The target is a PemK/MazF family toxin from a type II toxin-antitoxin system, and the binder is a nanobody.

Target sequence: MFSDKRRGDIWWMVDTHRKPADTCLIRGDRPVIVVSSDSANQTGNTVTVVPMTSSPARLARGDGYCDNVLLLGYGEPSMALPRQVHGADRADLQQYLGHLTDADMRRLDAALQSALGL

Starting nanobody: QVQLVESGGGVVQTGDSLMLSCTVSGHTDEIRGLGWFRQTPRKQREFVAAIAVRDDSTIYGNSVKGRFTVSRDNAKNMVYLRMNSLKPEDTAVYFCAVKQVPIGSPYSSNYYQYWGQGTQVTVSS

Computed backbone of the complex, before any changes:
């Protein structure tokens, strides 16, 4: 039960997918936020995640740039990148880190709607 | 305040197994994770393994994956590192550490706020 991936959970994801050095996509092991529904998370081998970054360059762009969501109060300033939402293998989410507050999840939900045209 | 005391270190031979223990005491209600690190005199502390308090999920450094197992006994406030198939390059001082922040790489010692004094493991060839 406690090892289930739940919507709003923050997990440390091991990056098993090779990307070229010049990619515009975020890469490397990092925290991710589970955004797939709780029912979907219980029935499949994949989850849907939004990656996070603490990169100074990305943080300097500020909250709202490219639908990014600034997250504070989780140990260090971090930026959720909803335009880079993607599928991940459940097995790559290897350590539970925490859970978004309801308020921050609502901000991320709004940013995902904007990023995805919903 | 959190206090950590490691035990179980010693001198062993290549191929042996050893189990380290860490007693965790004090104000434990803010602990998010527990980690093991190791250090030789000429190197930065190397991440070995970590375990999350919420669900006992674990993560391992590449050099120990498949050989070492981290576990804990919440009732006893203990965290353990079982080290199998030991090699001379595993020789180091081993530290247990406490992480109290949610976000932060489990690999980075900078996110661990409290540390034990360390226990020596020596693996002879």
């Amino acid at each position: 039960m406690f090892s289930d991936k739940r919507r709003g959970d923050i997990w440390w994801m091991v990056d098993t997918h090779r990307k070229p050095a010049d990619t515009c996509l975020i890469r490397g092991d990092r925290p991710v936020i589970v955004v797939s529904s709780d029912s979907a998370n219980q029935t499949g081998n994949t989850v849907t995640v939004v990656p996070m970054t603490s990169s100074p360059a990305r943080l300097a762009r500020g909250d709202g740039y490219c639908d990014n969501v600034l997250l504070l109060g989780y140990g260090e300033p971090s930026m959720a990148l909803p335009r880079q939402v993607h599928g991940a293998d459940r097995a790559d989410l290897q350590q539970y880190l925490g859970h978004l507050t309801d308020a921050d999840m609502r901000r991320l939900d709004a940013a995902l709607q904007s990023a995805l045209g919903l | 305040q959190v206090q950590l005391v490691e035990s179980g270190g010693g001198v062993v031979q290549t191929g042996d197994s050893l189990m380290l223990s860490c007693t965790v005491s004090g104000h434990t209600d803010e602990i998010r994770g527990l980690g093991w690190f190791r250090q030789t005199p000429r190197k930065q502390r190397e991440f070995v393994a970590a375990i999350a308090v919420r669900d006992d999920s674990t993560i391992y450094g590449n050099s120990v994956k498949g050989r070492f197992t981290v576990s804990r006994d919440n009732a006893k406030n203990m965290v353990y590192l079982r080290m199998n198939s030991l090699k001379p390059e595993d020789t180091a001082v081993y530290f247990c550490a406490v992480k109290q922040v949610p976000i932060g790489s489990p690999y980075s010692s900078n996110y661990y706020q409290y540390w034990g004094q360390g226990t020596q493991v020596t693996v002879s060839s």

The site combines strands and loops. The nanobody's CDR2 lies along target Q94, Q95 and Y96, while CDR3 reaches target W12 and D29 and the loop from Y74 to E76. Numbering is sequential along each chain, with no antibody scheme applied. Nothing here is measured: both the structures and the effects on binding are computed. Every mutation is in the nanobody, and each mutant is compared with its parent, the best design up to that point.

We begin in CDR3 with P to A at position 102 and S to G at position 105. P102 rests on target Y74, and S105 on target W12. The predicted call is no difference. The nanobody adopts another pose, where A102 lies against target E76 and makes a backbone hydrogen bond with it, while G105 has no lasting contact. The new contacts may offset the lost ones, and the parent stays.

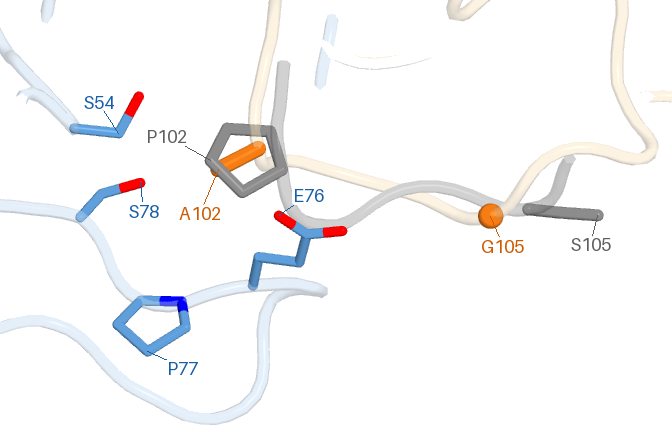
P to A at 102 and S to G at 105 near target E76, P77 and S78, with the parent laid onto the new pose (old side chains gray, new ones orange, target residues blue). In every panel, a dashed line is a polar contact in that particular model; the text counts only contacts that most of the models share.

Consider P to D at position 106, where the CDR3 proline sits against target W12. Predicted affinity is lowered relative to the parent. The pose changes and D106 finds no steady partner. A carboxylate is probably a poor substitute against an indole, and the loop also loses proline's backbone restraint.

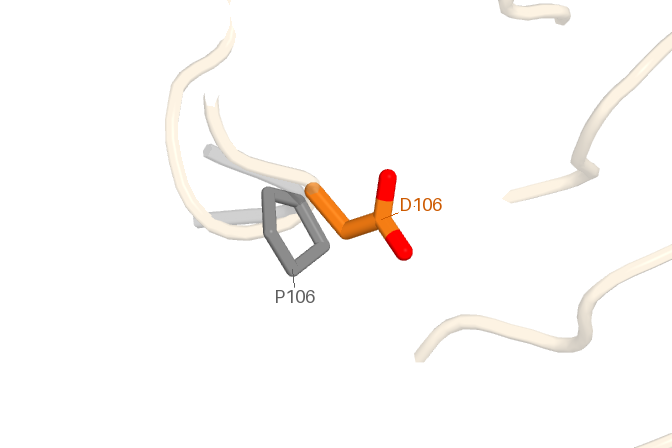
P to D at 106, with the parent laid onto the new pose and no target residue near enough to draw.

Next come I to A at position 51, in CDR2, and P to A at position 106. I51 only grazes target Q95, and P106 lies on target W12. The pair is predicted to be detrimental to binding. The mutant cannot be placed with confidence, so there are no new contacts to read, and either truncation could be responsible.

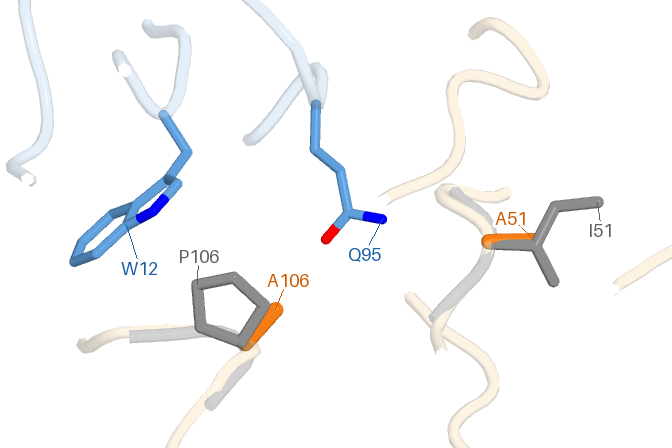
I to A at 51 and P to A at 106, laid onto the parent's pose beside target W12 and Q95.

Now take R to K at position 54, in CDR2, with S to F at position 105. R54 lies against target Y96 and hydrogen-bonds to it, and S105 touches target W12. Predicted affinity goes down sharply. No reliable pose emerges. Lysine keeps the charge but lacks the flat guanidinium, and phenylalanine may be too bulky beside W12, though the two effects cannot be separated.

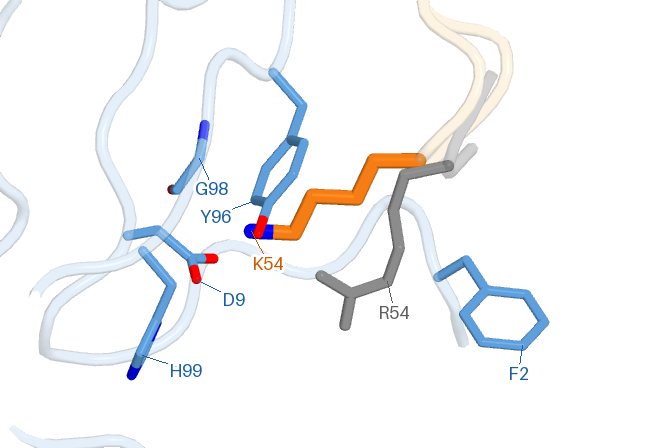
R to K at 54, laid onto the parent's pose near target D9, Y96, G98 and H99.

Another mutant combines T to I at position 58, in CDR2, with I to L at position 103, in CDR3. T58 brushes target Q94 and Q95. I103 contacts target I10, Y74 and E76, with a backbone-to-backbone hydrogen bond to Y74. All told, this mutant is predicted to bind more strongly, and it becomes the parent. L103 keeps I10, Y74 and the hydrogen bond but trades E76 for target P31 and M52, while I58 stays peripheral. Leucine branches farther from the backbone and plausibly fits this hydrophobic patch better, although neither mutation is tested alone.

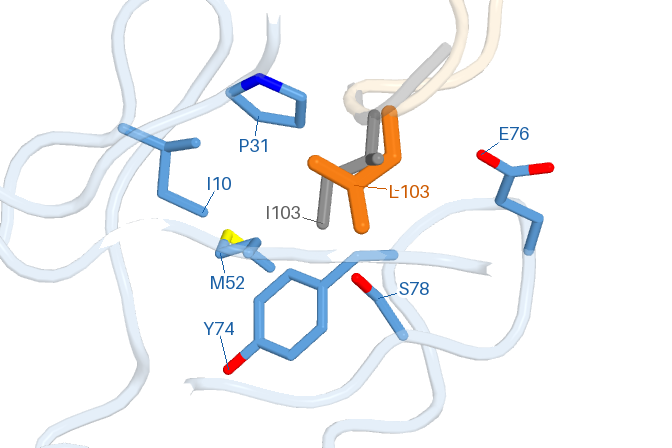
I to L at 103 among target I10, P31, M52, Y74 and E76.

Back at position 106, we have P to I, replacing the ring that rests on target W12. The predicted call is worse. The pose shifts, and I106 makes no persistent contact. Since a hydrophobic replacement fails as the charged one does, I suspect that proline's shape and its hold on the backbone matter more than hydrophobicity alone.

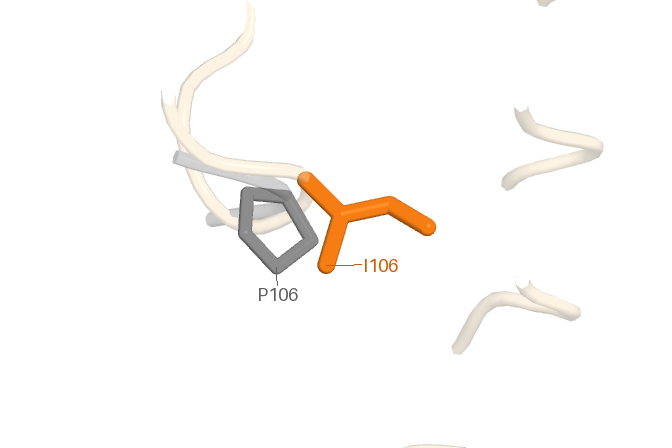
P to I at 106, with the parent laid onto the new pose and no target residue within drawing range.

Consider G to S at position 33, a CDR1 residue with no regular target contact. Predicted affinity is raised, and the serine is carried forward. S33 just reaches target Q95, and nanobody I59 gains contact with target W12. So light a touch hardly explains the gain; replacing a flexible glycine may steady the neighbouring loops.

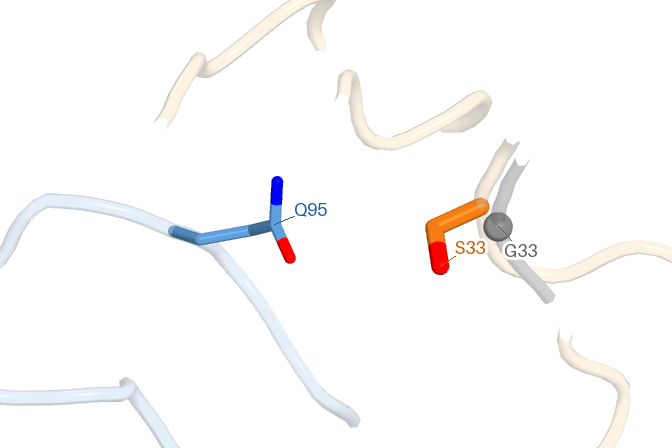
G to S at 33 beside target Q95.

P to A at position 102 returns, now with G to P at position 104. P102 lies on target Y74, and G104 skims target E76. Together they are predicted to be neutral for binding, so neither is kept. A102 makes a backbone hydrogen bond with Y74 and touches target L97, and P104 settles against E76. Nanobody Y111, however, loses its hydrogen bond to E76, which may cancel those gains.

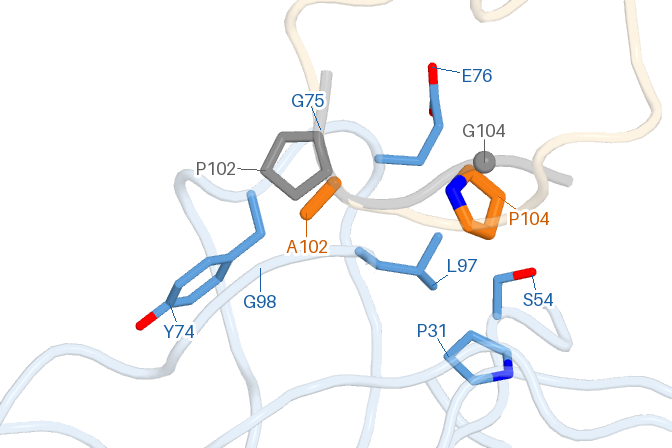
P to A at 102 and G to P at 104, with target Y74, G75, E76 and L97.

Next are S to D at position 57, in CDR2, and Y to P at position 107, in CDR3. S57 touches target W11 and hydrogen-bonds to Q95 and the Y96 backbone. Y107 lies against target W12 and D29 and hydrogen-bonds to both. Predicted affinity falls steeply. There is no trustworthy pose. Aspartate cannot donate a hydrogen bond as serine's hydroxyl can, and proline lacks tyrosine's aromatic ring and hydroxyl, so either could do the damage.

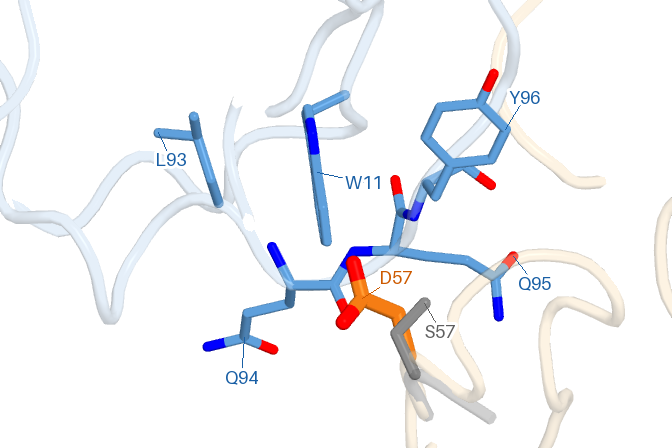
S to D at 57, laid onto the parent's pose near target W11, Q94, Q95 and Y96.

Now A to S at position 50, in CDR2, accompanies P to A at position 102. A50 has a backbone hydrogen bond with target Q95, and P102 rests on target Y74. All told, the mutant is expected to bind more strongly, and both mutations enter the parent. S50 keeps the backbone bond and adds a further hydrogen bond to Q95, against which nanobody S57 now packs. A102 stays on Y74 and hydrogen-bonds to its backbone, using an amide hydrogen that proline lacks. Both look useful, but the earlier mutants containing A102 come out level, so I would not credit alanine alone.

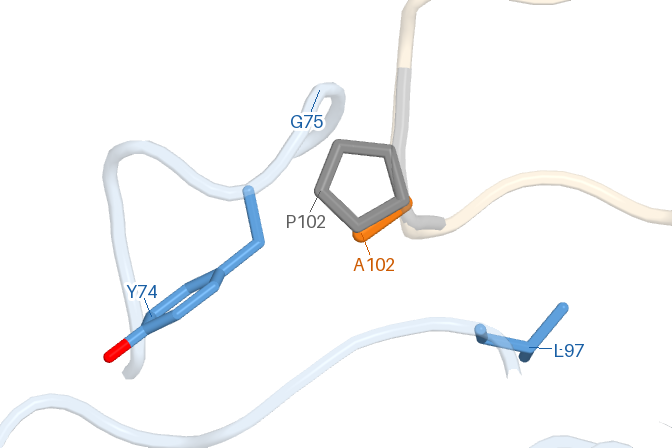
P to A at 102 with target Y74, G75 and L97.

The following pair is R to S at position 32, in CDR1, and R to D at position 54. R32 hydrogen-bonds to the backbone of target L97. R54 packs and hydrogen-bonds with target Y96, though it lies near the like charge of target R6. The predicted call is worse. S32 scarcely reaches L97, and D54 still touches Y96 but without the hydrogen bond. CDR3 also adjusts: A102 loses Y74 and L103 loses M52, while V101 gains E76, L103 gains I10, and D55 in CDR2 gains Y96. Relieving the repulsion apparently does not repay the lost bonds.

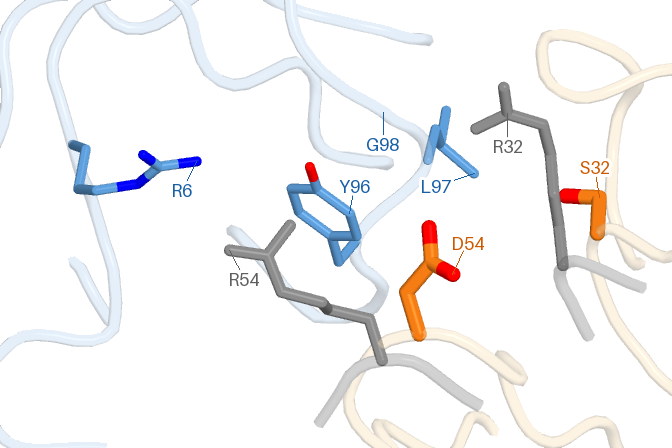
R to S at 32 and R to D at 54, with target R6, Y96 and L97.

Consider S to T at position 50 with I to R at position 59, both in CDR2. S50 hydrogen-bonds to target Q95, and I59 lies against target W12, Q94 and Q95. Predicted affinity is greatly lowered. The nanobody sits differently, and neither new residue holds a contact. Threonine's extra methyl may crowd Q95, or a long, charged arginine may be unable to take over isoleucine's compact packing.

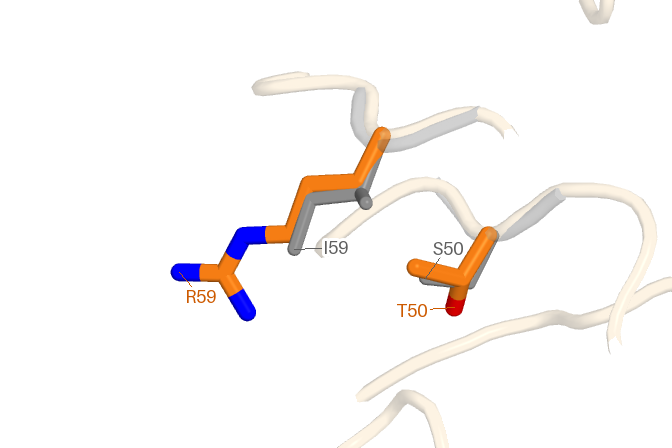
S to T at 50 and I to R at 59, with the parent laid onto the new pose and no target residue close enough to show.

Then we have S to T at position 33 and P to A at position 106. S33 grazes target Q95, and P106 sits on target W12. The combination is predicted to be strongly detrimental. Yet T33 still grazes Q95 and A106 still touches W12; only the contact of nanobody S105 with W12 disappears. The contacts do not explain so large a drop, though it fits the poor showing of every mutant lacking P106.

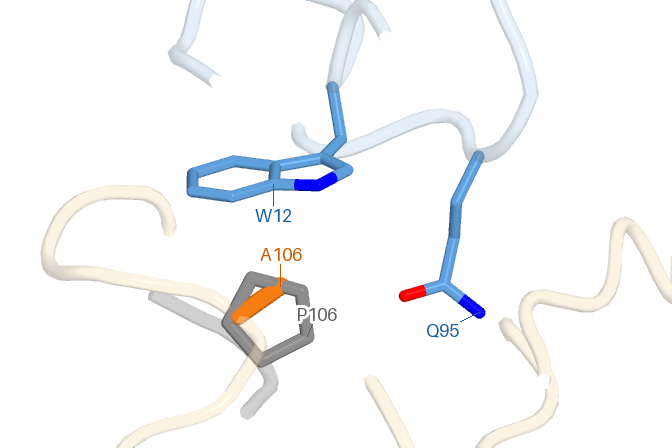
P to A at 106, with target W12 and Q95.

Take Y to K at position 111, where the CDR3 tyrosine leans on target E76 and hydrogen-bonds to it. Predicted affinity stays about the same, and the parent is retained. K111 forms a salt bridge with E76 and nanobody L103 gains contact there, while S57 stops packing against target Q95. The ion pair seems worth about as much as the tyrosine's interactions, perhaps because charges are costly to desolvate.

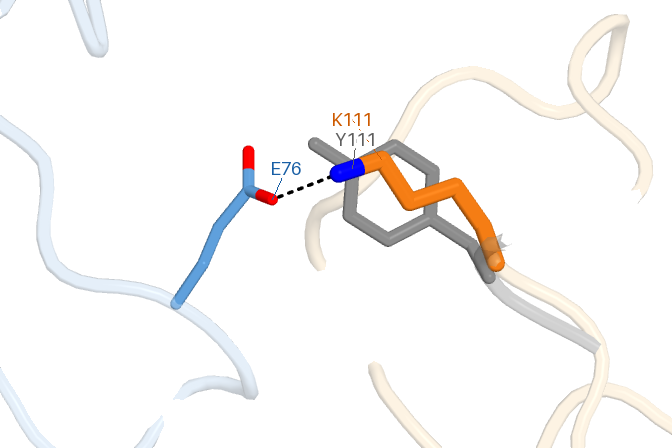
Y to K at 111 beside target E76.

Here S to G at position 33 is paired with I to L at position 51. Both old residues touch target Q95 only lightly. All told, the mutant is predicted to bind far more weakly. G33 loses its contact, L51 still brushes Q95, and nanobody S57 no longer packs against it. Restoring glycine presumably undoes the earlier gain, but leucine may contribute by disturbing the base of CDR2.

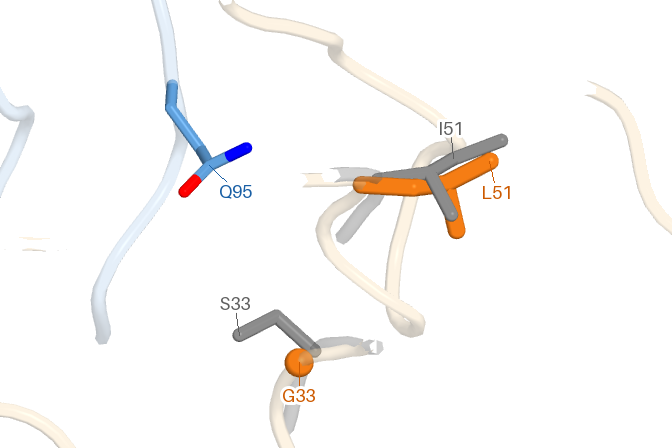
S to G at 33 and I to L at 51 near target Q95.

The best design overall carries G to S at 33, A to S at 50, T to I at 58, P to A at 102 and I to L at 103. It is predicted to bind far better than the starting nanobody, with a confidently modelled interface.

Final nanobody: QVQLVESGGGVVQTGDSLMLSCTVSGHTDEIRSLGWFRQTPRKQREFVASIAVRDDSIIYGNSVKGRFTVSRDNAKNMVYLRMNSLKPEDTAVYFCAVKQVALGSPYSSNYYQYWGQGTQVTVSS

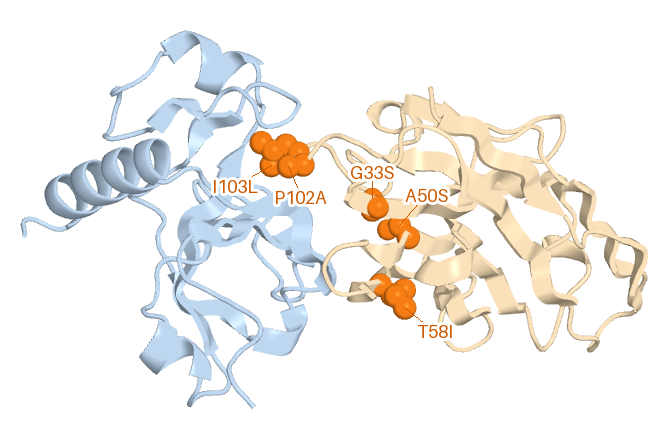
The whole final complex, with the target pale blue, the nanobody pale orange and the side chains that differ from the start as orange spheres.

Along target Q94 to L97, the predictions favor small hydrogen-bonding side chains around Q95, namely serines at nanobody positions 33, 50 and 57. The best design also keeps R32 on the L97 backbone, R54 on Y96, and I59 bridging to W12. Target W12 is best served by P106, flanked by a small S105 and by Y107, which also bonds to target D29. At target Y74, the favored arrangement is backbone pairing through A102 and L103, with the leucine reaching P31 and M52. Target E76 accepts either tyrosine or lysine at 111.

The clearest things to avoid are replacing P106 and leaving glycine at 33. On the weaker evidence of paired mutations, the predictions also discourage threonine at 33 or 50, charge at 57 or 59, bulk at 105, and giving up R32, I51, R54 or Y107.